# Designing a minibinder against a Clostridium beijerinckii 3D domain protein

The target is a 3D domain-containing protein from Clostridium beijerinckii, and the sequence used here may be just one domain of it.

Target sequence: MTKKKEAEEKEQEKSVTPEWKDFILTFYTSLDSENSSAGPVTCQNKPLTPGGVANNVIPLNTQIYLDGYGQVTVNDKGSDKYFGVDNRLDVFVQREPGEDDHDYFRRVNSYGVQRVRGYIVK

The site combines loops around target residues 31–45 and 76–79, strand residues including Tyr28 and Asp90, and helical surfaces around Tyr82 and Phe105. The binder, 88 residues long, meets it through helix 1, helix 3 and an acidic loop.

Starting binder: PPPLSPAELQRRQLREQRRSRMLRTLFRELLDEPGPEANTAAGYRAIAARVAAMAAADPEDEDEDEDEEDQEEQDAQALRQMVSLLAQ

Co-folded model of the target and the binder:
Amino acid sequence: MTKKKEAEEKEQEKSVTPEWKDFILTFYTSLDSENSSAGPVTCQNKPLTPGGVANNVIPLNTQIYLDGYGQVTVNDKGSDKYFGVDNRLDVFVQREPGEDDHDYFRRVNSYGVQRVRGYIVK
Amino acid sequence: PPPLSPAELQRRQLREQRRSRMLRTLFRELLDEPGPEANTAAGYRAIAARVAAMAAADPEDEDEDEDEEDQEEQDAQALRQMVSLLAQ
């Protein structure tokens, strides 16, 4: 237990505060190579939309605050190998206006794998 | 052949989705590895071959009695698309 972690815990105890944890983010697109023959839809066959993330163990419709990204909603599922744990999220990234497939894929891949702080919203 | 029922179609599409996401995730992770062919067309094809081999060992597609060679070709097609998108 470090002094930095202890200080954060004390700050959280001053009021009703959320439980912060570390998340591992990857990013996915609406491209055919990353989606099924049903097209760019979630596991519930709804359109992929900004603010949606995939995870296989956090209940669907759970909202999560991610530092630097804002609030996201678990609305999709991915591979159990990667997303069968409660701290990995696949973040949908919308195509920009006028962006072709090449630029879209390269831009989203350039985000890499990111570690961010966040918490599950009640 | 008769058309798939709604339930069969949904199961197939969820399996496809899960697999495509797995392939993309593996591909993404291998892109971060340093190497002499990093960021070249040959390097991207080598990554795709490695991902295909790893995916062939993955039992995630367990509820279909499909020919493994057919799945391997579908995986290879998706990976070729990813390589093409990077190499343009």
């Amino acid at each position: 237990m470090t002094k930095k972690k202890e200080a954060e815990e004390k700050e959280q105890e001053k009021s009703v505060t959320p439980e912060w944890k570390d998340f591992i983010l990857t990013f996915y697109t609406s491209l055919d190579s990353e989606n099924s023959s049903a097209g760019p839809v979630t596991c519930q066959n709804k359109p992929l939309t900004p603010g949606g993330v995939a995870n296989n163990v956090i209940p669907l419709n759970t909202q999560i605050y991610l530092d630097g990204y804002g609030q996201v909603t678990v609305n999709d599922k991915g591979s159990d190998k990667y997303f069968g744990v409660d701290n990995r999220l696949d973040v949908f990234v919308q195509r920009e206006p006028g962006e072709d497939d090449h630029d879209y894929f390269r831009r989203v891949n350039s985000y890499g794998v990111q570690r961010v702080r966040g918490y599950i919203v009640k | 052949p008769p058309p798939l029922s709604p339930a069969e179609l949904q199961r197939r599409q969820l399996r496809e989705q899960r697999r495509s996401r797995m392939l993309r995730t593996l591909f993404r992770e291998l892109l971060d590895e340093p190497g002499p062919e990093a960021n070249t067309a040959a390097g991207y094809r080598a990554i795709a071959a490695r991902v295909a081999a790893m995916a062939a060992a993955d039992p995630e597609d367990e509820d279909e009695d499909e020919d493994e060679e057919d799945q391997e070709e579908q995986d290879a097609q998706a990976l070729r698309q990813m390589v093409s998108l990077l190499a343009q």

Every structure and binding outcome here comes from computation, not measurement. Mutations always refer to the binder, and each candidate is built on, and compared with, the best design so far.

## The C-terminus and the middle of helix 1

The first candidate is Q88N, which shortens a terminal glutamine resting against target His102. Predicted binding stays put, so Gln88 remains. The asparagine gives up His102 and makes a backbone hydrogen bond with target Arg106, apparently an even trade.

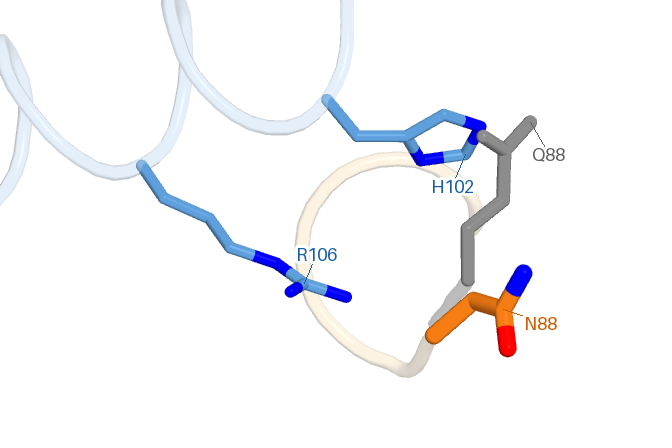
Q88N beside target His102 and Arg106, with the old side chain gray, the new one orange and target residues blue. Dashes in these pictures mark polar contacts in a single prediction; the discussion ignores those that don't recur across predictions.

R21L/Q81R changes both contacting helices. Binder Arg21 lies against target Tyr28, forms a salt bridge with Asp76, and hydrogen-bonds to Asn35 and the backbones of Glu34 and Lys77. Binder Gln81 only grazes target Asp32 and Ser33. This variant is predicted to bind far worse and is dropped. The model cannot place it reliably. Leucine can make none of the arginine's polar side-chain bonds, which makes R21L the likelier cause.

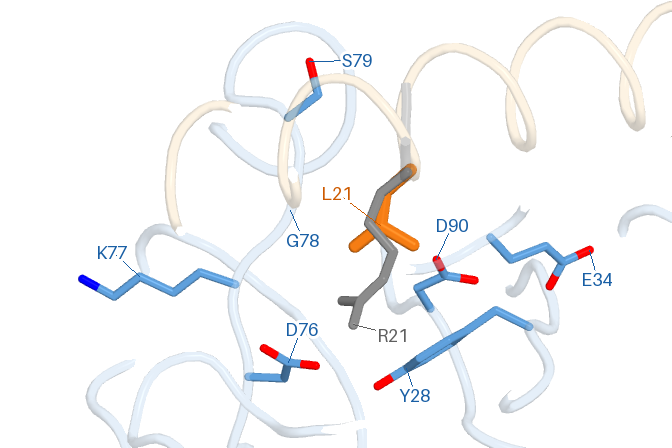
R21L with target Tyr28, Glu34, Asp76 and Lys77.

In E16F/S20T/R21V/L86K, Arg21 changes along with Glu16, which touches target Ser36 and hydrogen-bonds to Ser37, and Ser20, which touches Glu34. Binder Leu86 lies on target Phe105, with a backbone hydrogen bond to Arg106. The predicted outcome is a large loss of affinity, and the candidate is discarded. Again no dependable binding mode emerges. Removing Arg21 is common to both losses, though the other mutations may contribute.

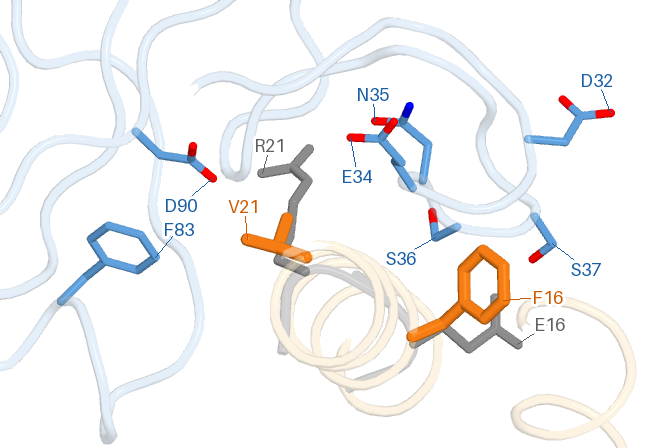
R21V and E16F overlaid on the earlier design's pose, near target Glu34, Asn35, Ser36 and Ser37.

## Helix 1 along the target's loops

S20K lengthens the binder serine that touches target Glu34. Predicted binding goes up, and this becomes the best design so far. Lys20 runs along target Ser33, Glu34 and Asn35 and hydrogen-bonds to the backbones of Asp32 and Asn35. A long chain ending in a positive charge seems well suited to this acidic loop and its backbone carbonyls.

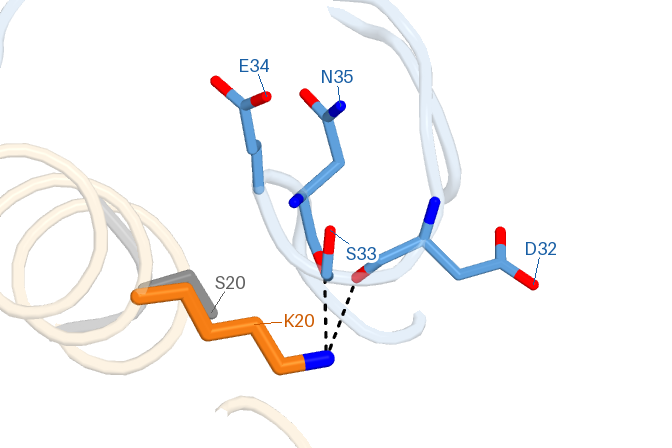
S20K with target Asp32, Ser33, Glu34 and Asn35.

R18F/K20Y/E60A/A78S replaces that lysine and binder Arg18, which touches target Gly78 and Ser79, hydrogen-bonds to the Gly78 backbone and sits near the like-charged Lys77. Binder Glu60 only brushes target Asp80 and Lys81, as Ala78 does Ser33. The variant is predicted to bind worse, so it is set aside. Phe18 and Tyr20 still touch their loops but lose the hydrogen bonds, and Ala60 makes no lasting contact. Ser78 gains a bond to the target's Ser33 backbone, which probably cannot make up for those losses.

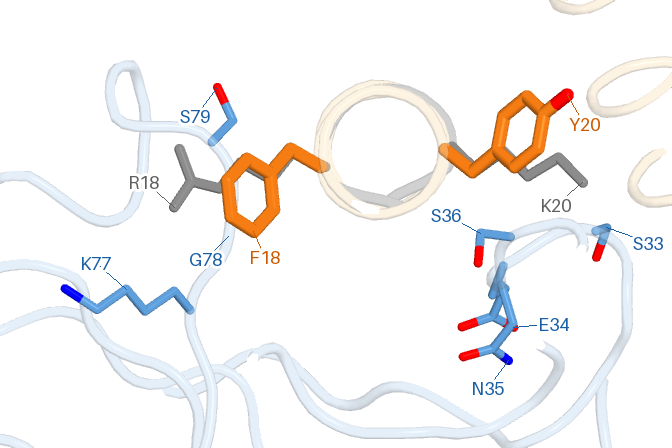
K20Y and R18F with target Glu34, Asn35, Ser36, Lys77 and Gly78.

## The far end of helix 1

E29W replaces a binder glutamate that touches and hydrogen-bonds to target Tyr82. No change in affinity is predicted, and Glu29 stays. The tryptophan lies against target Tyr82 and Val113, so added nonpolar contact may offset the lost hydrogen bond.

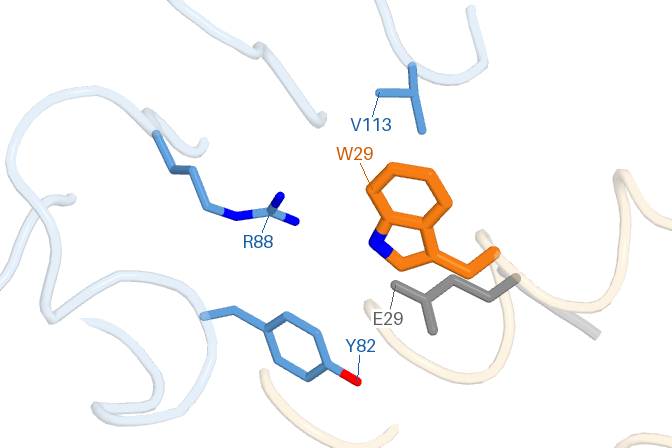
E29W with target Tyr82, Arg88 and Val113.

R28M removes an arginine that touches target Asn109 and Gly112 and hydrogen-bonds to the Asn109 backbone. Predicted binding holds level, and the mutation is not kept. Met28 settles against target Thr26, Phe27 and Gly112, while binder Arg24 gains a hydrogen bond to Asn109 and loses its salt bridge with Asp90. A charge at position 28 appears dispensable.

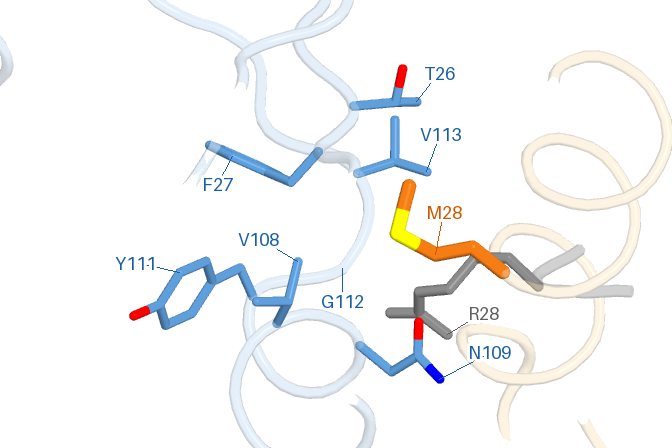
R28M with target Thr26, Phe27, Asn109 and Gly112.

## The acidic loop and helix 3

In D61E/Q81R, binder Asp61 starts out hydrogen-bonded to target Ser79 and close to the like-charged Asp80. Binder Gln81 now touches target Ser33 and hydrogen-bonds to its backbone. This variant is predicted to bind better, and both mutations are carried forward. Arg81 keeps touching Ser33 and forms salt bridges with target Asp32 and Asp101, whereas Glu61 loses the Ser79 bond and remains near Asp80. Charge pairing by Arg81 is the plausible source of the gain, though it is not tested alone. The result also points to R21L as the trouble in R21L/Q81R.

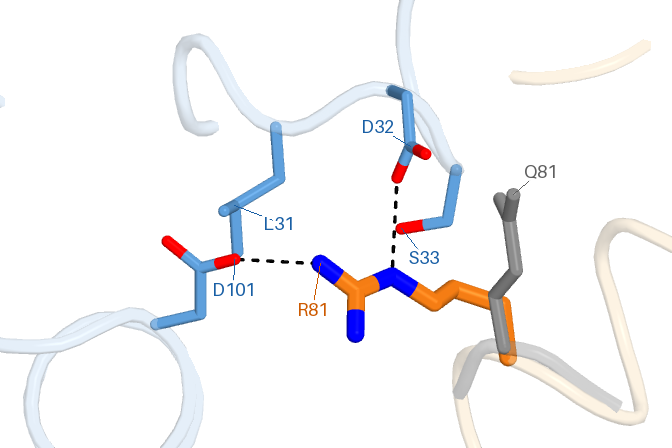
Q81R with target Leu31, Asp32, Ser33 and Asp101.

## Helix 1 near target Tyr82 and Gly112

L26M/R28V alters binder Leu26, which skims target Tyr82, and Arg28, which touches Gly112 and bonds to the Asn109 backbone. Predicted affinity is essentially unchanged, and neither mutation is adopted. Met26 reaches target Lys81 and Tyr82, while Val28 keeps only Gly112. Either both changes matter little or they cancel.

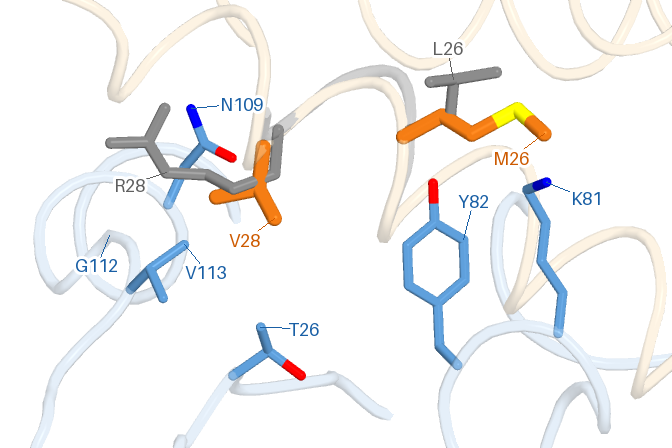
R28V and L26M with target Lys81, Tyr82, Asn109 and Gly112.

D32Q neutralizes a binder aspartate that has no consistent contact with the target. Modelled binding stays where it was, so the aspartate remains. Gln32 reaches target Gly112, but this peripheral contact seems to add little.

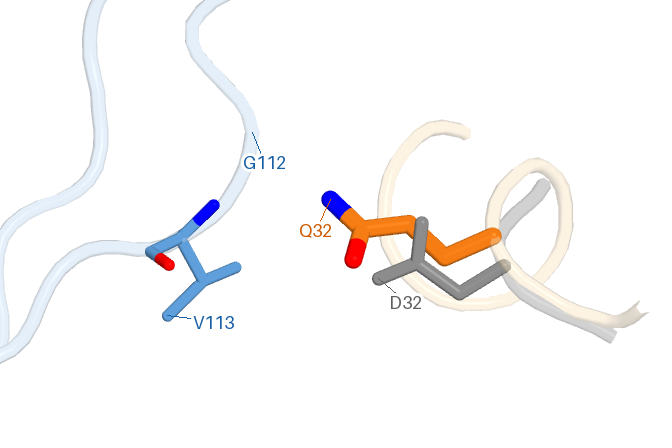
D32Q beside target Gly112 and Val113.

## Along the face of helix 1

E16S/Q17A/T25V/D65G follows. Binder Glu16 touches target Ser36 and hydrogen-bonds to Ser37, Gln17 bonds to Asp76 and the Lys77 backbone, and Thr25 lies against Tyr82. Binder Asp65, in the loop, has no stable contact. The variant is predicted to bind better and becomes the best design so far, with all its mutations. Ser16 only grazes target Ser36, Ala17 touches Asn35, and Gly65 stays clear. Val25 meets target Thr26, Tyr82 and Phe83. Swapping a hydroxyl for a methyl should suit that aromatic patch, and the mutations at 16 and 65 remove negative charge from a binder facing an acidic site. No single mutation can be credited.

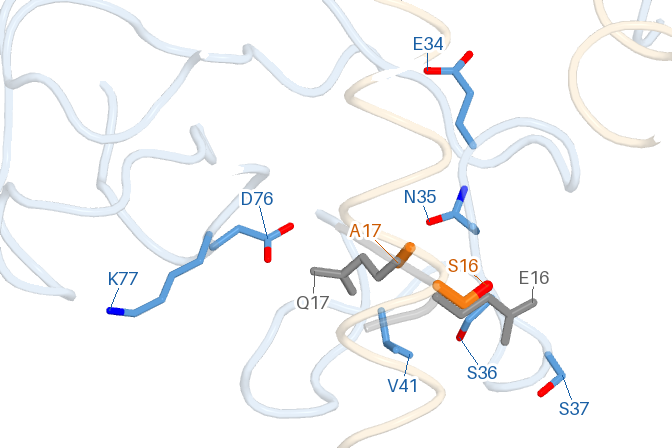
Q17A and E16S with target Asn35, Ser36, Ser37, Asp76 and Lys77.

Q13A/R24H/E60S/L86K spans the interface. Binder Gln13 touches target Ser36 and Ala38 and bonds to Ser37. Binder Arg24 lies against target Tyr28 and Glu34, forms salt bridges with Glu34 and Asp90, and bonds to the Phe27 backbone. Binder Glu60 bonds to target Ser79, and Leu86 covers Phe105 and Asn109, with a backbone bond to Arg106. The prediction is a large loss of affinity, and the candidate is dropped. His24 touches Glu34 and Phe105 without any salt bridge, Ala13 scarcely reaches the target, Ser60 loses contact, and Lys86 keeps only Phe105. Losing the Arg24 network probably matters, but L86K has also appeared in an earlier large loss.

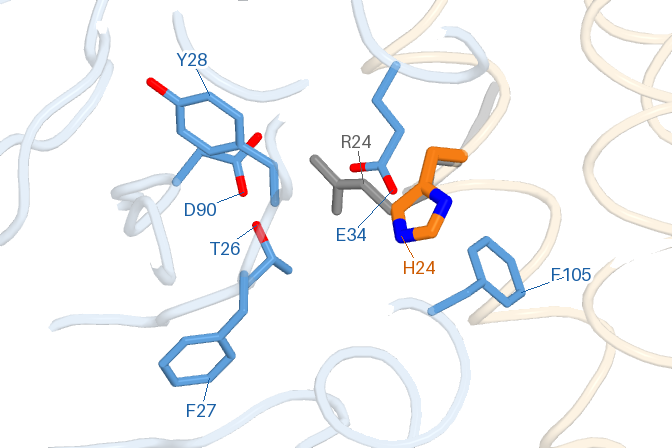
R24H with target Phe27, Tyr28, Glu34, Asp90 and Phe105.

S16E/L26M restores the glutamate at binder position 16, where serine brushes target Ser36, and replaces Leu26, which brushes Tyr82. Predicted binding barely moves, and the pair is not kept. Glu16 regains Ser36 and the Ser37 backbone, and Met26 again reaches Lys81 and Tyr82. This suggests that E16S was not the main source of the earlier gain.

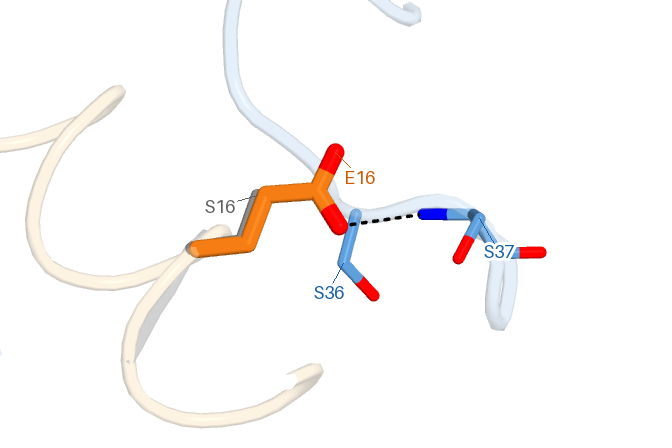
S16E beside target Ser36 and Ser37.

## Helix 3 and the C-terminus, together with helix 1

L26M/Q88N changes the same lightly engaged leucine along with binder Gln88, which touches target His102 and makes a backbone bond with Arg106. The variant is expected to bind about equally, and the best design so far stands. Met26 makes its usual contacts, Asn88 only skims its neighbors, and binder Glu29 loses target Tyr82. The methionine's extra reach again brings no evident net benefit.

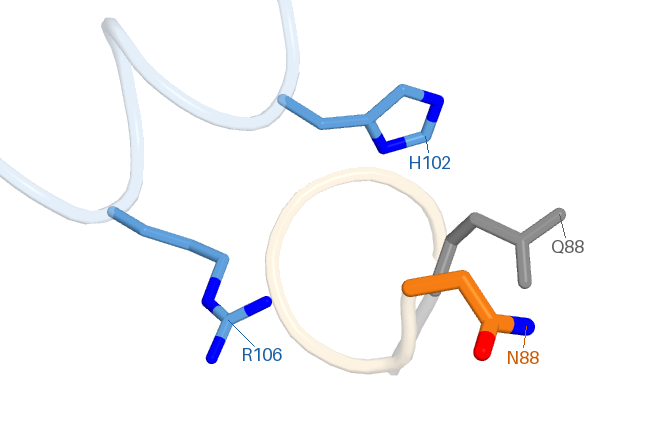
Q88N beside target His102 and Arg106.

K20S/L85I removes the lysine lying along target residues 32–35 and alters binder Leu85, which rests against target Asp101, His102 and Phe105. The predicted outcome is a large loss of affinity, so both original residues stay. Ser20 retains only Glu34, Ile85 loses Asp101, and binder Arg24 loses Tyr28 and Asp90. Undoing the favorable S20K probably explains part of the drop, and isoleucine's branch near the backbone may fit helix 3 less well.

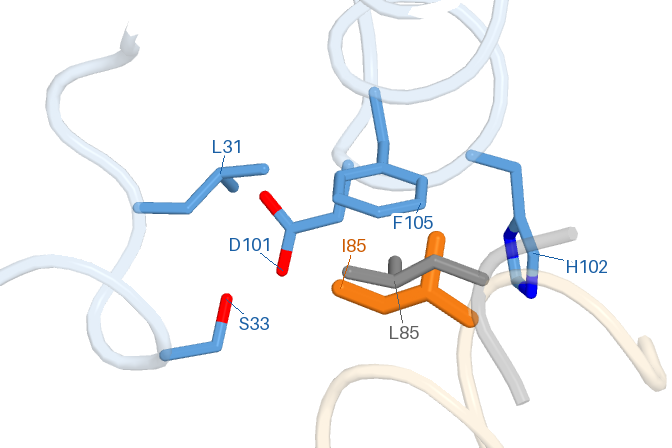
L85I with target Asp101, His102 and Phe105.

In L14F/E29K/D58Y/L86F, binder Leu14 starts against target Cys43, while Glu29 bonds to Tyr82 and forms a salt bridge with Arg88. Binder Asp58 grazes target Lys81, and Leu86 sits on Phe105 and Asn109. Predicted binding falls steeply, and the candidate is discarded. With no reliable placement, there are no new contacts to explain the result. Lys29 could be repelled by target Arg88, or the added rings could crowd the interface.

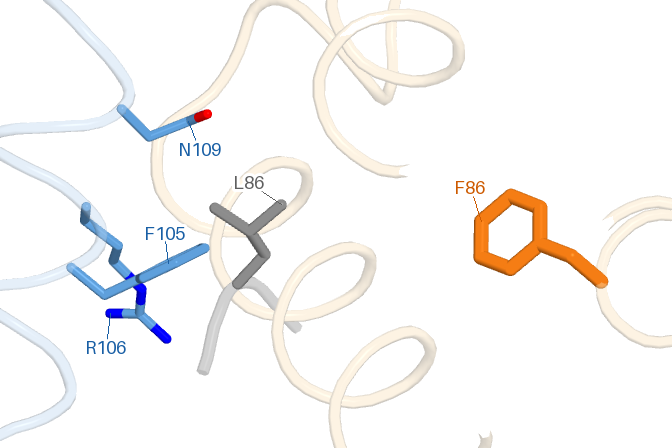
L86F overlaid on the earlier design's pose, with target Phe105, Arg106 and Asn109.

L14Y/R18K/R28K/Q88N changes binder Leu14 at target Cys43, Arg18 at Lys77 and Gly78, Arg28 at Asn109 and Gly112, and Gln88 at His102 and Arg106. This variant is predicted to bind worse and is not kept. Tyr14 still touches Cys43, and Lys28 keeps Gly112 and the Asn109 backbone bond but loses the side-chain bond. Lys18 retains only Gly78, and Asn88 makes a backbone bond with His102. These modest shifts do not clearly explain the loss, though the earlier tolerance at 28 and 88 casts suspicion on 14 and 18.

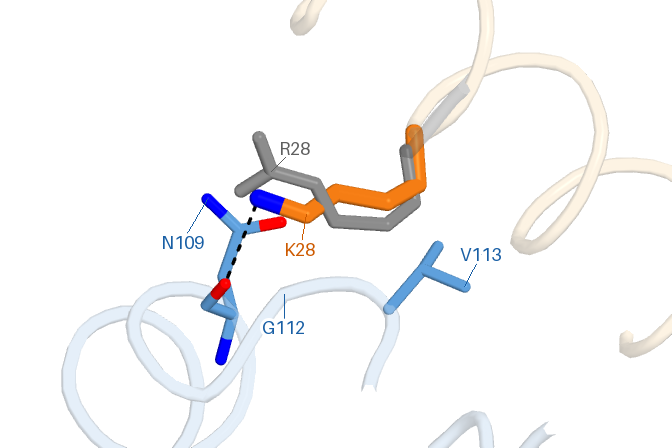
R28K with target Asn109, Gly112 and Val113.

## The whole interface

The best design overall carries E16S/Q17A/S20K/T25V/D61E/D65G/Q81R. It is predicted to bind far better than the starting design, and its interface is modelled with confidence.

Final binder: PPPLSPAELQRRQLRSARRKRMLRVLFRELLDEPGPEANTAAGYRAIAARVAAMAAADPEEEDEGEDEEDQEEQDAQALRRMVSLLAQ

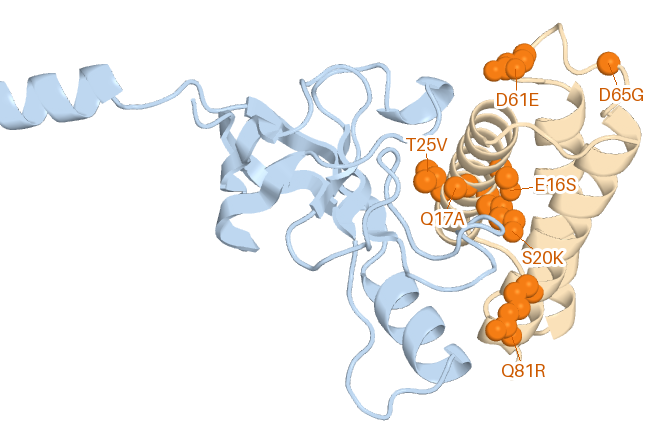
The final complex, with the target pale blue, the binder pale orange and side chains that differ from the start shown as orange spheres.

The predictions favor long, positively charged binder side chains facing the target's acidic groups and loop backbone. These are Lys20 along target residues 32–35, Arg21 at Asp76, Arg24 at Glu34 and Asp90, and Arg81 at Asp32 and Asp101. Only the benefit of Lys20 is isolated by a single mutation, and the others are inferred from contacts and combined changes.

They also favor aliphatic side chains against the target's aromatic patches: binder Met22 and Val25 at target Tyr82, and binder Met82, Leu85 and Leu86 at target Phe105. Binder positions 16, 26, 28, 32 and 88 look more forgiving, and position 29 accepts glutamate or tryptophan.

The predictions argue against shortening or neutralizing binder residues 20, 21 and 24. Replacing Leu14, Arg18, Leu85 or Leu86, or placing lysine at 29 near target Arg88, also calls for caution, since each appears only in multiple mutants with weaker predicted binding.